The starting design is a 91-residue minibinder that lays two helices across the strands and neighboring loops of its target, a UBC core domain-containing protein from Bursaphelenchus.

Target sequence: MDIPCGTIPNESPSIASSRLLAEANFLKENPIEDCEAFPQFDDIMKWTAVVRGPKGSYYEGGTFFFEMHFSKDYPHIPPLLVFLTRIYHPRINVKGEIDLPMLNQLTWNPCGTVGDVLKGVRALLMEKIEEDDDKQEETIAREWTKRFAC

Starting design: RRRRRFRGGDGDGGDGEALRRFLETISRLLRQLLRLQRQLPDALKDVRAAADDDDGDDDEIDEKYRFVQQLLRREYEVVRIILQIIRYFFQ

This is the structural model for those sequences.
């Protein structure tokens, strides 16, 4: 192993990385129930999140993982979220990409935090699937939760 | 109504609660890992059965292989996440 030239890479800390370090410390001190989120070891701009399926939802009992990818323009540009756990939800596609309104660049609030995003994801999982004739979508969502998130 | 203090001492309550959350999350991840590991032998038997079927076709064999690959990829991801949690909360 090379002798460390310092404790940080050659890049100067960005505004985004400084903000994300503060948010990580804040979440450690103020945890959100049924949610964990933290930066990955070697990349403050890439986070892992663990969210439990909300009680009463189709996802109850499940444990779901997604990544959050931040750009150097954070917090002015929202993070990109990618679900790693397979999930059946009309707003989450097969690639794990999520259609969460707060993450739209046109409506994103730069004062929003990672904690707000976690709460937004849980709220999305609480939504009932509209126009679900004979509860076919609910049945699939519950079956996928048992198969892939338990 | 439940209007009492939600968290008691700032330091003491936080330490015990954080440990409990950590252990619960790890436990759930370990259960997922065990379920994935238990599925692998049956998935491998399905691949062999598809390959031995005289009337089987390559598309069926490919589907069974993809399922095995999916199980292995998922197992790797769960282990990686467990290690990330341990590393982050033990530093």
């Amino acid at each position: 192993m090379d002798i460390p030239c310092g404790t940080i890479p050659n890049e100067s800390p960005s505004i985004a990385s400084s903000r994300l370090l503060a948010e990580a410390n804040f979440l450690k001190e103020n945890p959100i129930e049924d949610c964990e989120a933290f930066p990955q070891f070697d990349d403050i701009m890439k986070w892992t999140a663990v969210v439990r399926g909300p009680k009463g939802s189709y996802y109850e009992g499940g444990t779901f993982f997604f990544e959050m990818h931040f750009s150097k323009d954070y917090p002015h540009i929202p993070p990109l979220l990618v679900f790693l756990t397979r999930i059946y939800h009309p707003r989450i596609n097969v690639k794990g990409e999520i259609d969460l309104p707060m993450l739209n660049q046109l409506t994103w609030n730069p004062c929003g935090t990672v904690g707000d995003v976690l709460k937004g994801v849980r709220a999305l999982l609480m939504e009932k699937i509209e126009e679900d004739d004979d509860k076919q979508e609910e049945t699939i969502a519950r079956e996928w939760t048992k198969r892939f998130a338990c | 109504r439940r209007r009492r203090r939600f968290r008691g001492g700032d330091g003491d309550g936080g330490d015990g609660e954080a440990l409990r959350r950590f252990l619960e999350t790890i436990s759930r991840l370990l259960r997922q890992l065990l379920r994935l590991q238990r599925q692998l032998p049956d998935a491998l038997k399905d691949v062999r059965a598809a390959a031995d079927d005289d009337d089987g076709d390559d598309d069926e064999i490919d589907e069974k292989y993809r399922f095995v690959q999916q199980l292995l990829r998922r197992e790797y991801e769960v282990v990686r996440i467990i290690l990330q949690i341990i590393r982050y909360f033990f530093q």

From the binder's first helix, Leu29 and Gln32 meet the target's Phe65, and Arg21 forms a salt bridge with the target's Glu36. From the second, Ile81, Gln84, Ile85 and Tyr88 cover a stretch of target that includes Phe38, Thr48 and Phe65. All structures and binding outcomes here come from computation, not experiment. Each design makes one substitution in the parent, meaning the best binder so far.

What happens with phenylalanine in place of Gln32? This first-helix glutamine hydrogen-bonds to the backbone of the target's Thr63 and Ala149 and rests against Phe65, Ala149 and Cys150. The substitution is predicted to weaken binding greatly, and the parent stays. No reliable pose emerges, but a bulky ring that cannot make those hydrogen bonds is plausibly a poor fit here.

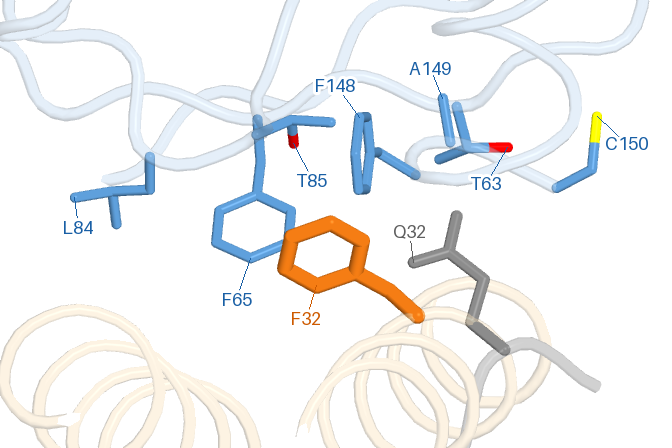
Phenylalanine (orange) in place of Gln32 (gray), with target residues in blue, including Thr63, Phe65, Ala149 and Cys150. Each close-up shows one of several predicted models, with close polar atoms joined by dashes; only those that persist from model to model count as bonds in the text.

How does phenylalanine fare in place of Thr25? The threonine, also on the first helix, only grazes the target's Glu36 and Val50. Predicted affinity is higher, and this design becomes the parent. The ring packs against both residues, probably filling space that threonine leaves open. The pose also shifts: the binder's Gln70 and Arg74 reach the target's Phe148 and Thr63, while Gln32 exchanges its backbone hydrogen bonds for one to the Thr63 side chain.

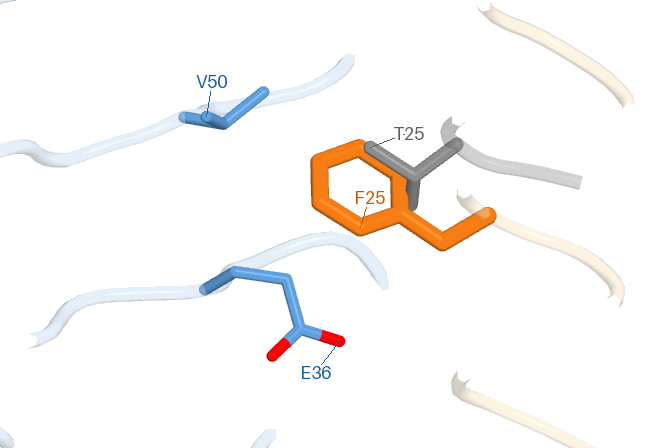
Phenylalanine in place of Thr25, beside the target's Glu36 and Val50.

What about isoleucine in place of Ala18? The alanine makes only glancing contact with the target's Lys28. Predicted affinity is much lower, so the parent is kept. The model finds no convincing placement for this design, and so marginal a contact does not explain the drop.

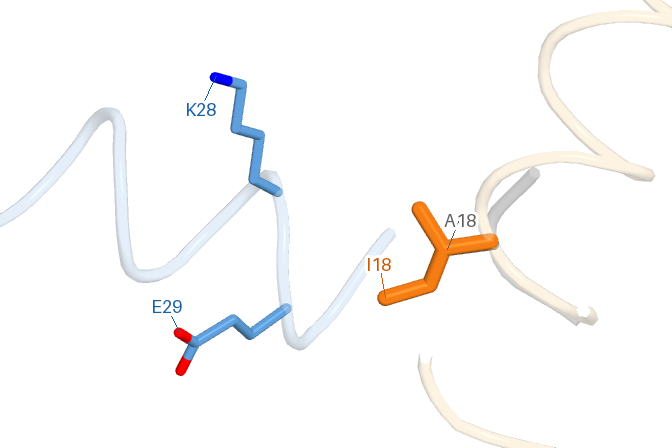
Isoleucine in place of Ala18, laid onto the parent's pose near the target's Lys28 and Glu29.

What comes of alanine in place of Ile85? This second-helix isoleucine leans on the target's Phe38. The change is predicted to strengthen binding greatly and is carried forward. Alanine still touches Phe38, and the binder's Phe67, Arg74 and Ile81 gain contacts with the target's Arg147, Phe65 and Thr48, respectively, although its Glu77 and Phe89 lose their hold on the target's Thr85 and Lys28. The smaller side chain may let the helix settle more comfortably over Phe38.

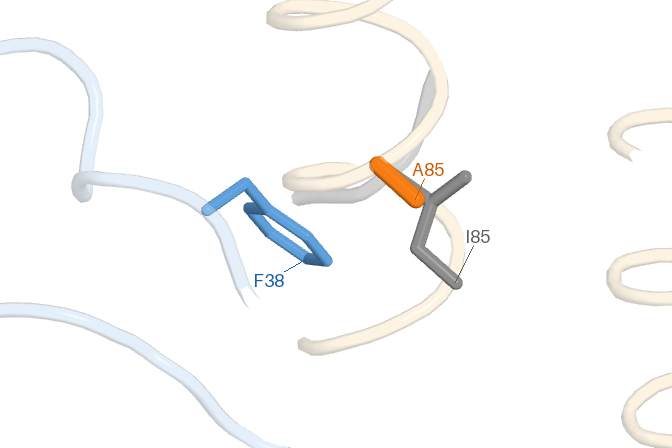
Alanine in place of Ile85, next to the target's Phe38.

Does glutamate in place of Arg28 make a difference? The first-helix arginine lies against the target's Arg52, putting like charges together. Predicted affinity is about the same, and the parent remains. Glutamate forms a salt bridge with Arg52 and a hydrogen bond to the target's Thr63, and further polar contacts appear elsewhere. The charge pairing may bring little because charged groups give up favorable interactions with water to meet.

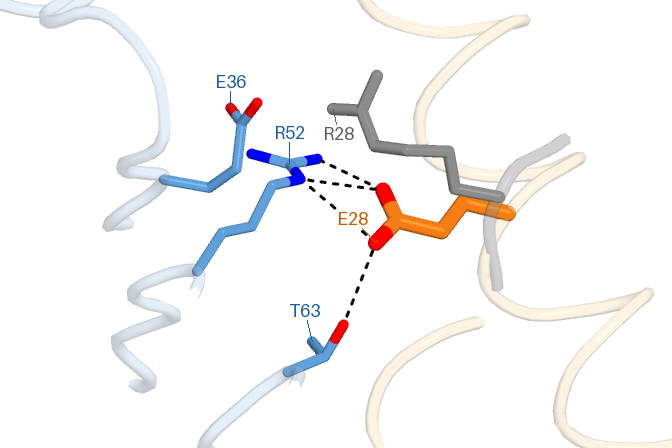
Glutamate in place of Arg28, with the target's Glu36, Arg52 and Thr63.

What does tyrosine do in place of Gln84? From the second helix, the glutamine hydrogen-bonds to the target's Thr48 and packs against Phe38 and Gln40. Tyrosine is predicted to weaken binding sharply and is dropped. It keeps the packing and extends to the target's Phe41, but the bond to Thr48 is gone. That polar link, or glutamine's slimmer shape, seems to matter more than added surface.

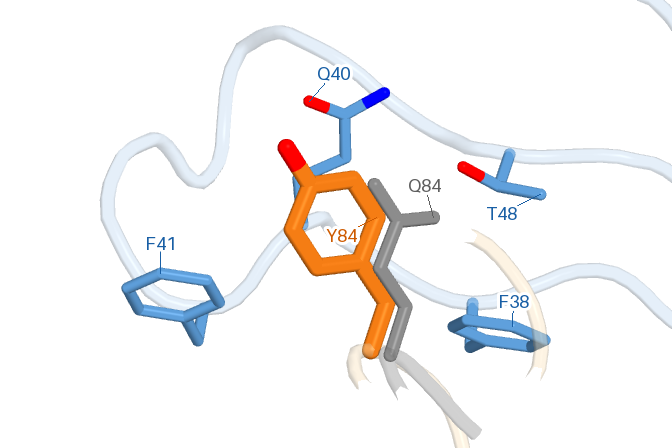
Tyrosine in place of Gln84, among the target's Phe38, Gln40, Phe41 and Thr48.

And arginine in place of Phe67? This second-helix ring rests on the target's Arg147. Predicted affinity hardly moves, so phenylalanine stays. The binder adopts a different pose in which the new arginine has no lasting contact with the target. The ring's contact may be dispensable, though the altered pose makes that hard to judge.

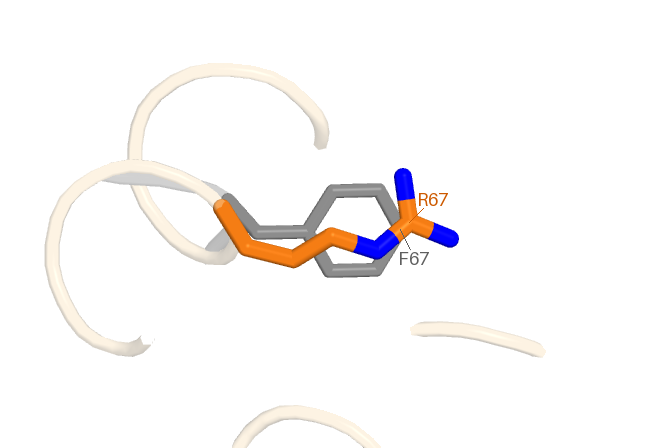
Arginine in place of Phe67, with the parent laid onto the new pose and no target residue near enough to draw.

Where does isoleucine in place of Tyr88 lead? Near the end of the second helix, the tyrosine lies across the target's Lys28, Phe38 and Pro39. Predicted affinity falls steeply, and the parent stands. No dependable pose is found. A shorter, branched side chain probably cannot span the surface that the flat ring covers.

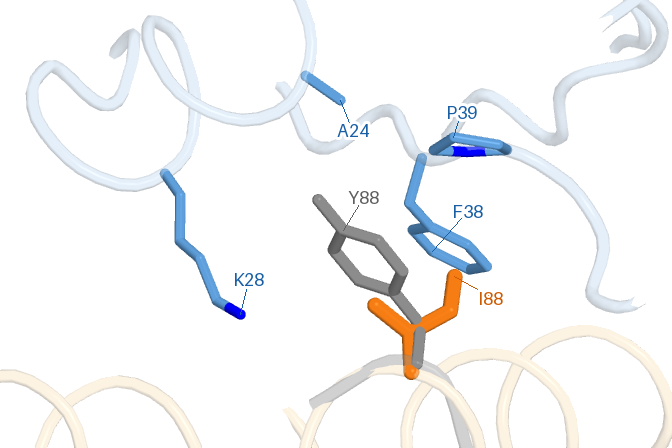
Isoleucine in place of Tyr88, laid onto the parent's pose by the target's Ala24, Lys28, Phe38 and Pro39.

What is the effect of tyrosine in place of Gln70? The glutamine, on the second helix, packs against the target's Phe148. This substitution is predicted to strengthen binding, giving a new parent. Tyrosine packs on the target's Arg86 and Phe148 and hydrogen-bonds to the backbone of both, while the binder's Phe25 and Gln32 gain packing on the target's Phe38 and Thr63. A ring tipped with a hydroxyl likely suits a site offering both a packing surface and accessible backbone.

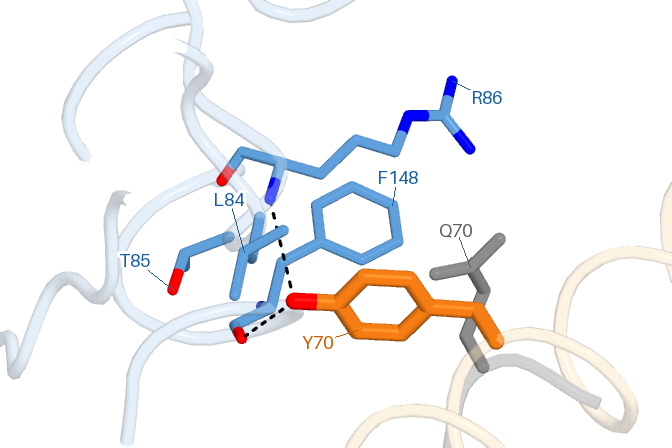
Tyrosine in place of Gln70, with the target's Leu84, Thr85, Arg86 and Phe148.

How does isoleucine in place of Ala18 behave in this parent? The alanine now has no consistent contact with the target. Predicted affinity is essentially unchanged, and alanine is retained. Isoleucine just brushes the target's Lys28 and Glu29, and the binder's Tyr88 picks up the target's Ala24. The contacts do not explain the contrast with the earlier steep drop, but a substitution's predicted effect can evidently depend on the rest of the binder.

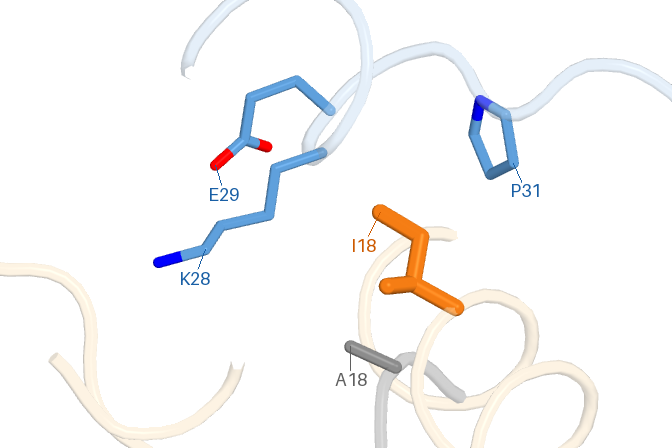
Isoleucine in place of Ala18, near the target's Lys28, Glu29 and Pro31.

What follows from threonine in place of Ile81? This second-helix isoleucine sits on the target's Thr48, Val50 and Phe65. Predicted affinity is lower, and the parent is kept. In a shifted pose, threonine touches Phe38, Thr48 and Phe65 but not Val50, and the binder's Arg74 loses its backbone hydrogen bonds to the target's Thr63 and Ala149. A smaller, more polar side chain probably fills this largely hydrophobic patch less well.

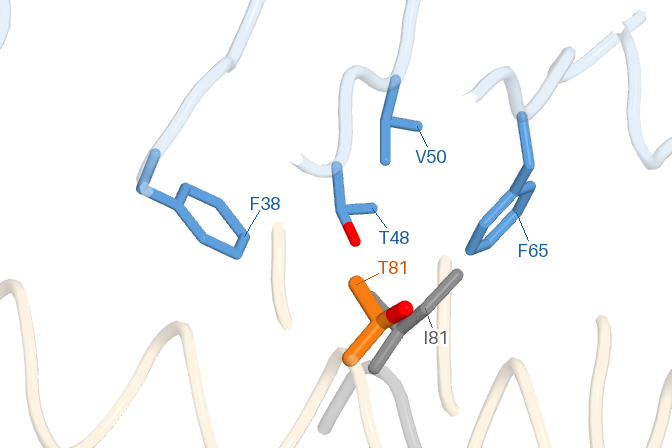
Threonine in place of Ile81, over the target's Phe38, Thr48, Val50 and Phe65.

What does glutamate in place of Arg28 do now that the binder carries Tyr70? The arginine still presses against the target's positively charged Arg52. Once again, predicted affinity holds about level and the parent stays. Glutamate packs on Arg52 and forms the salt bridge, while the binder's Phe25 loses contact with the target's Phe38. Charge matching appears to offer little net benefit here.

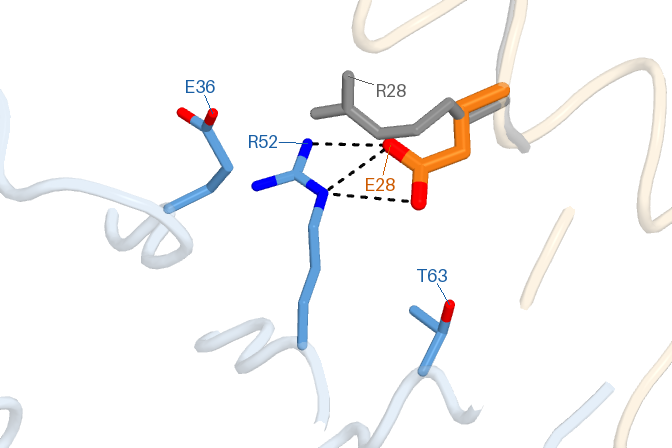
Glutamate in place of Arg28, shown with the target's Arg52, Glu36 and Thr63.

How about glutamine in place of Arg28? The arginine's partner is the same target residue, Arg52. The substitution is predicted to leave binding much as it was and is not adopted. Glutamine packs on Arg52, and the binder's Arg21 gains hydrogen bonds to the backbone of the target's Ile32 and Cys35. With positive, negative and neutral residues faring alike, this position seems indifferent to charge.

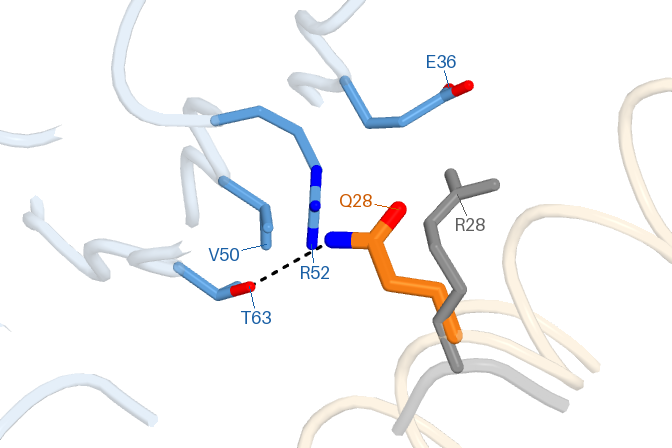
Glutamine in place of Arg28, with the target's Glu36, Val50, Arg52 and Thr63.

What happens with tryptophan in place of Leu29? This first-helix leucine packs against the target's Phe65. Predicted affinity is far lower, so leucine stays. Tryptophan hydrogen-bonds to the target's Glu36 and touches Val50, Thr63 and Phe65 as well. Some contacts appear elsewhere, but the binder's Phe25, Arg28 and Gln32 lose their packing on the target's Val50, Arg52 and Thr63, respectively. The large ring probably crowds out its neighbors.

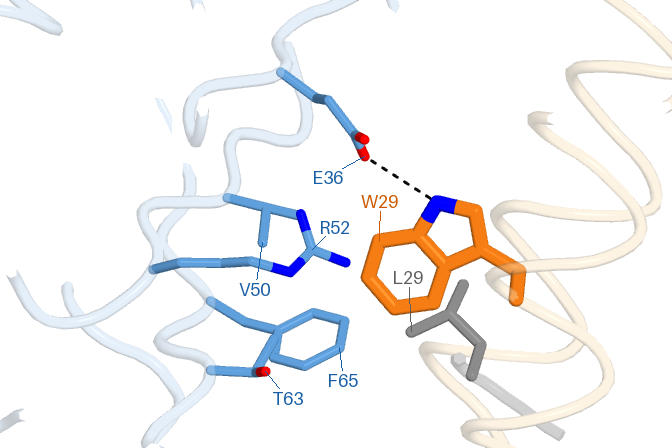
Tryptophan in place of Leu29, among the target's Glu36, Val50, Arg52, Thr63 and Phe65.

What does glycine do in place of Ile81? The isoleucine covers the target's Thr48, Val50 and Phe65. Glycine is predicted to weaken binding and is set aside. The binder takes a different pose, with no steady target contact at this position. As with threonine, lost hydrophobic bulk is the likely cause, and glycine may also loosen the helix.

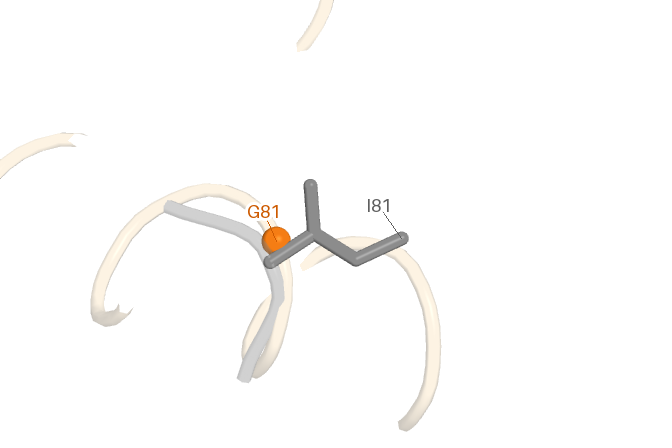
Glycine in place of Ile81, with the parent laid onto the new pose and no target residue close enough to show.

The best design overall carries phenylalanine in place of Thr25, tyrosine in place of Gln70 and alanine in place of Ile85. Its interface is modelled with confidence, and its predicted affinity is much higher than that of the starting design.

Final design: RRRRRFRGGDGDGGDGEALRRFLEFISRLLRQLLRLQRQLPDALKDVRAAADDDDGDDDEIDEKYRFVQYLLRREYEVVRIILQAIRYFFQ

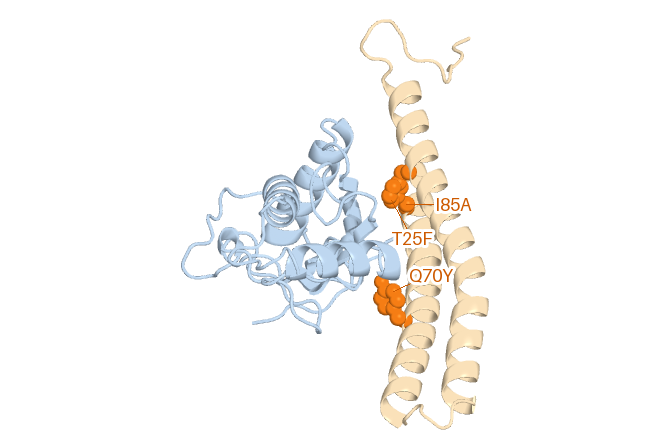
The whole final complex, with the target pale blue, the binder pale orange and the side chains that differ from the start as orange spheres.

The predictions favor a binder that covers the target's Phe38, Val50 and Phe65 with hydrophobic side chains of well-matched size: phenylalanine at binder position 25, leucine at 29, isoleucine at 81 and a small alanine at 85. They favor tyrosine at 88, across the target's Lys28, Phe38 and Pro39, and at 70, where it can both pack and hydrogen-bond at the target's Arg86 and Phe148. The binder's Gln32 and Gln84 are worth keeping for their hydrogen bonds to the target's Thr63 and Thr48.

The predictions argue against aromatic rings at 32 and 84, tryptophan at 29, isoleucine at 88 and a smaller residue at 81, while isoleucine at 18 is at best neutral. Changing the charge at 28 or putting arginine at 67 makes little predicted difference. On this surface, fit appears to count for more than extra contacts or an added salt bridge.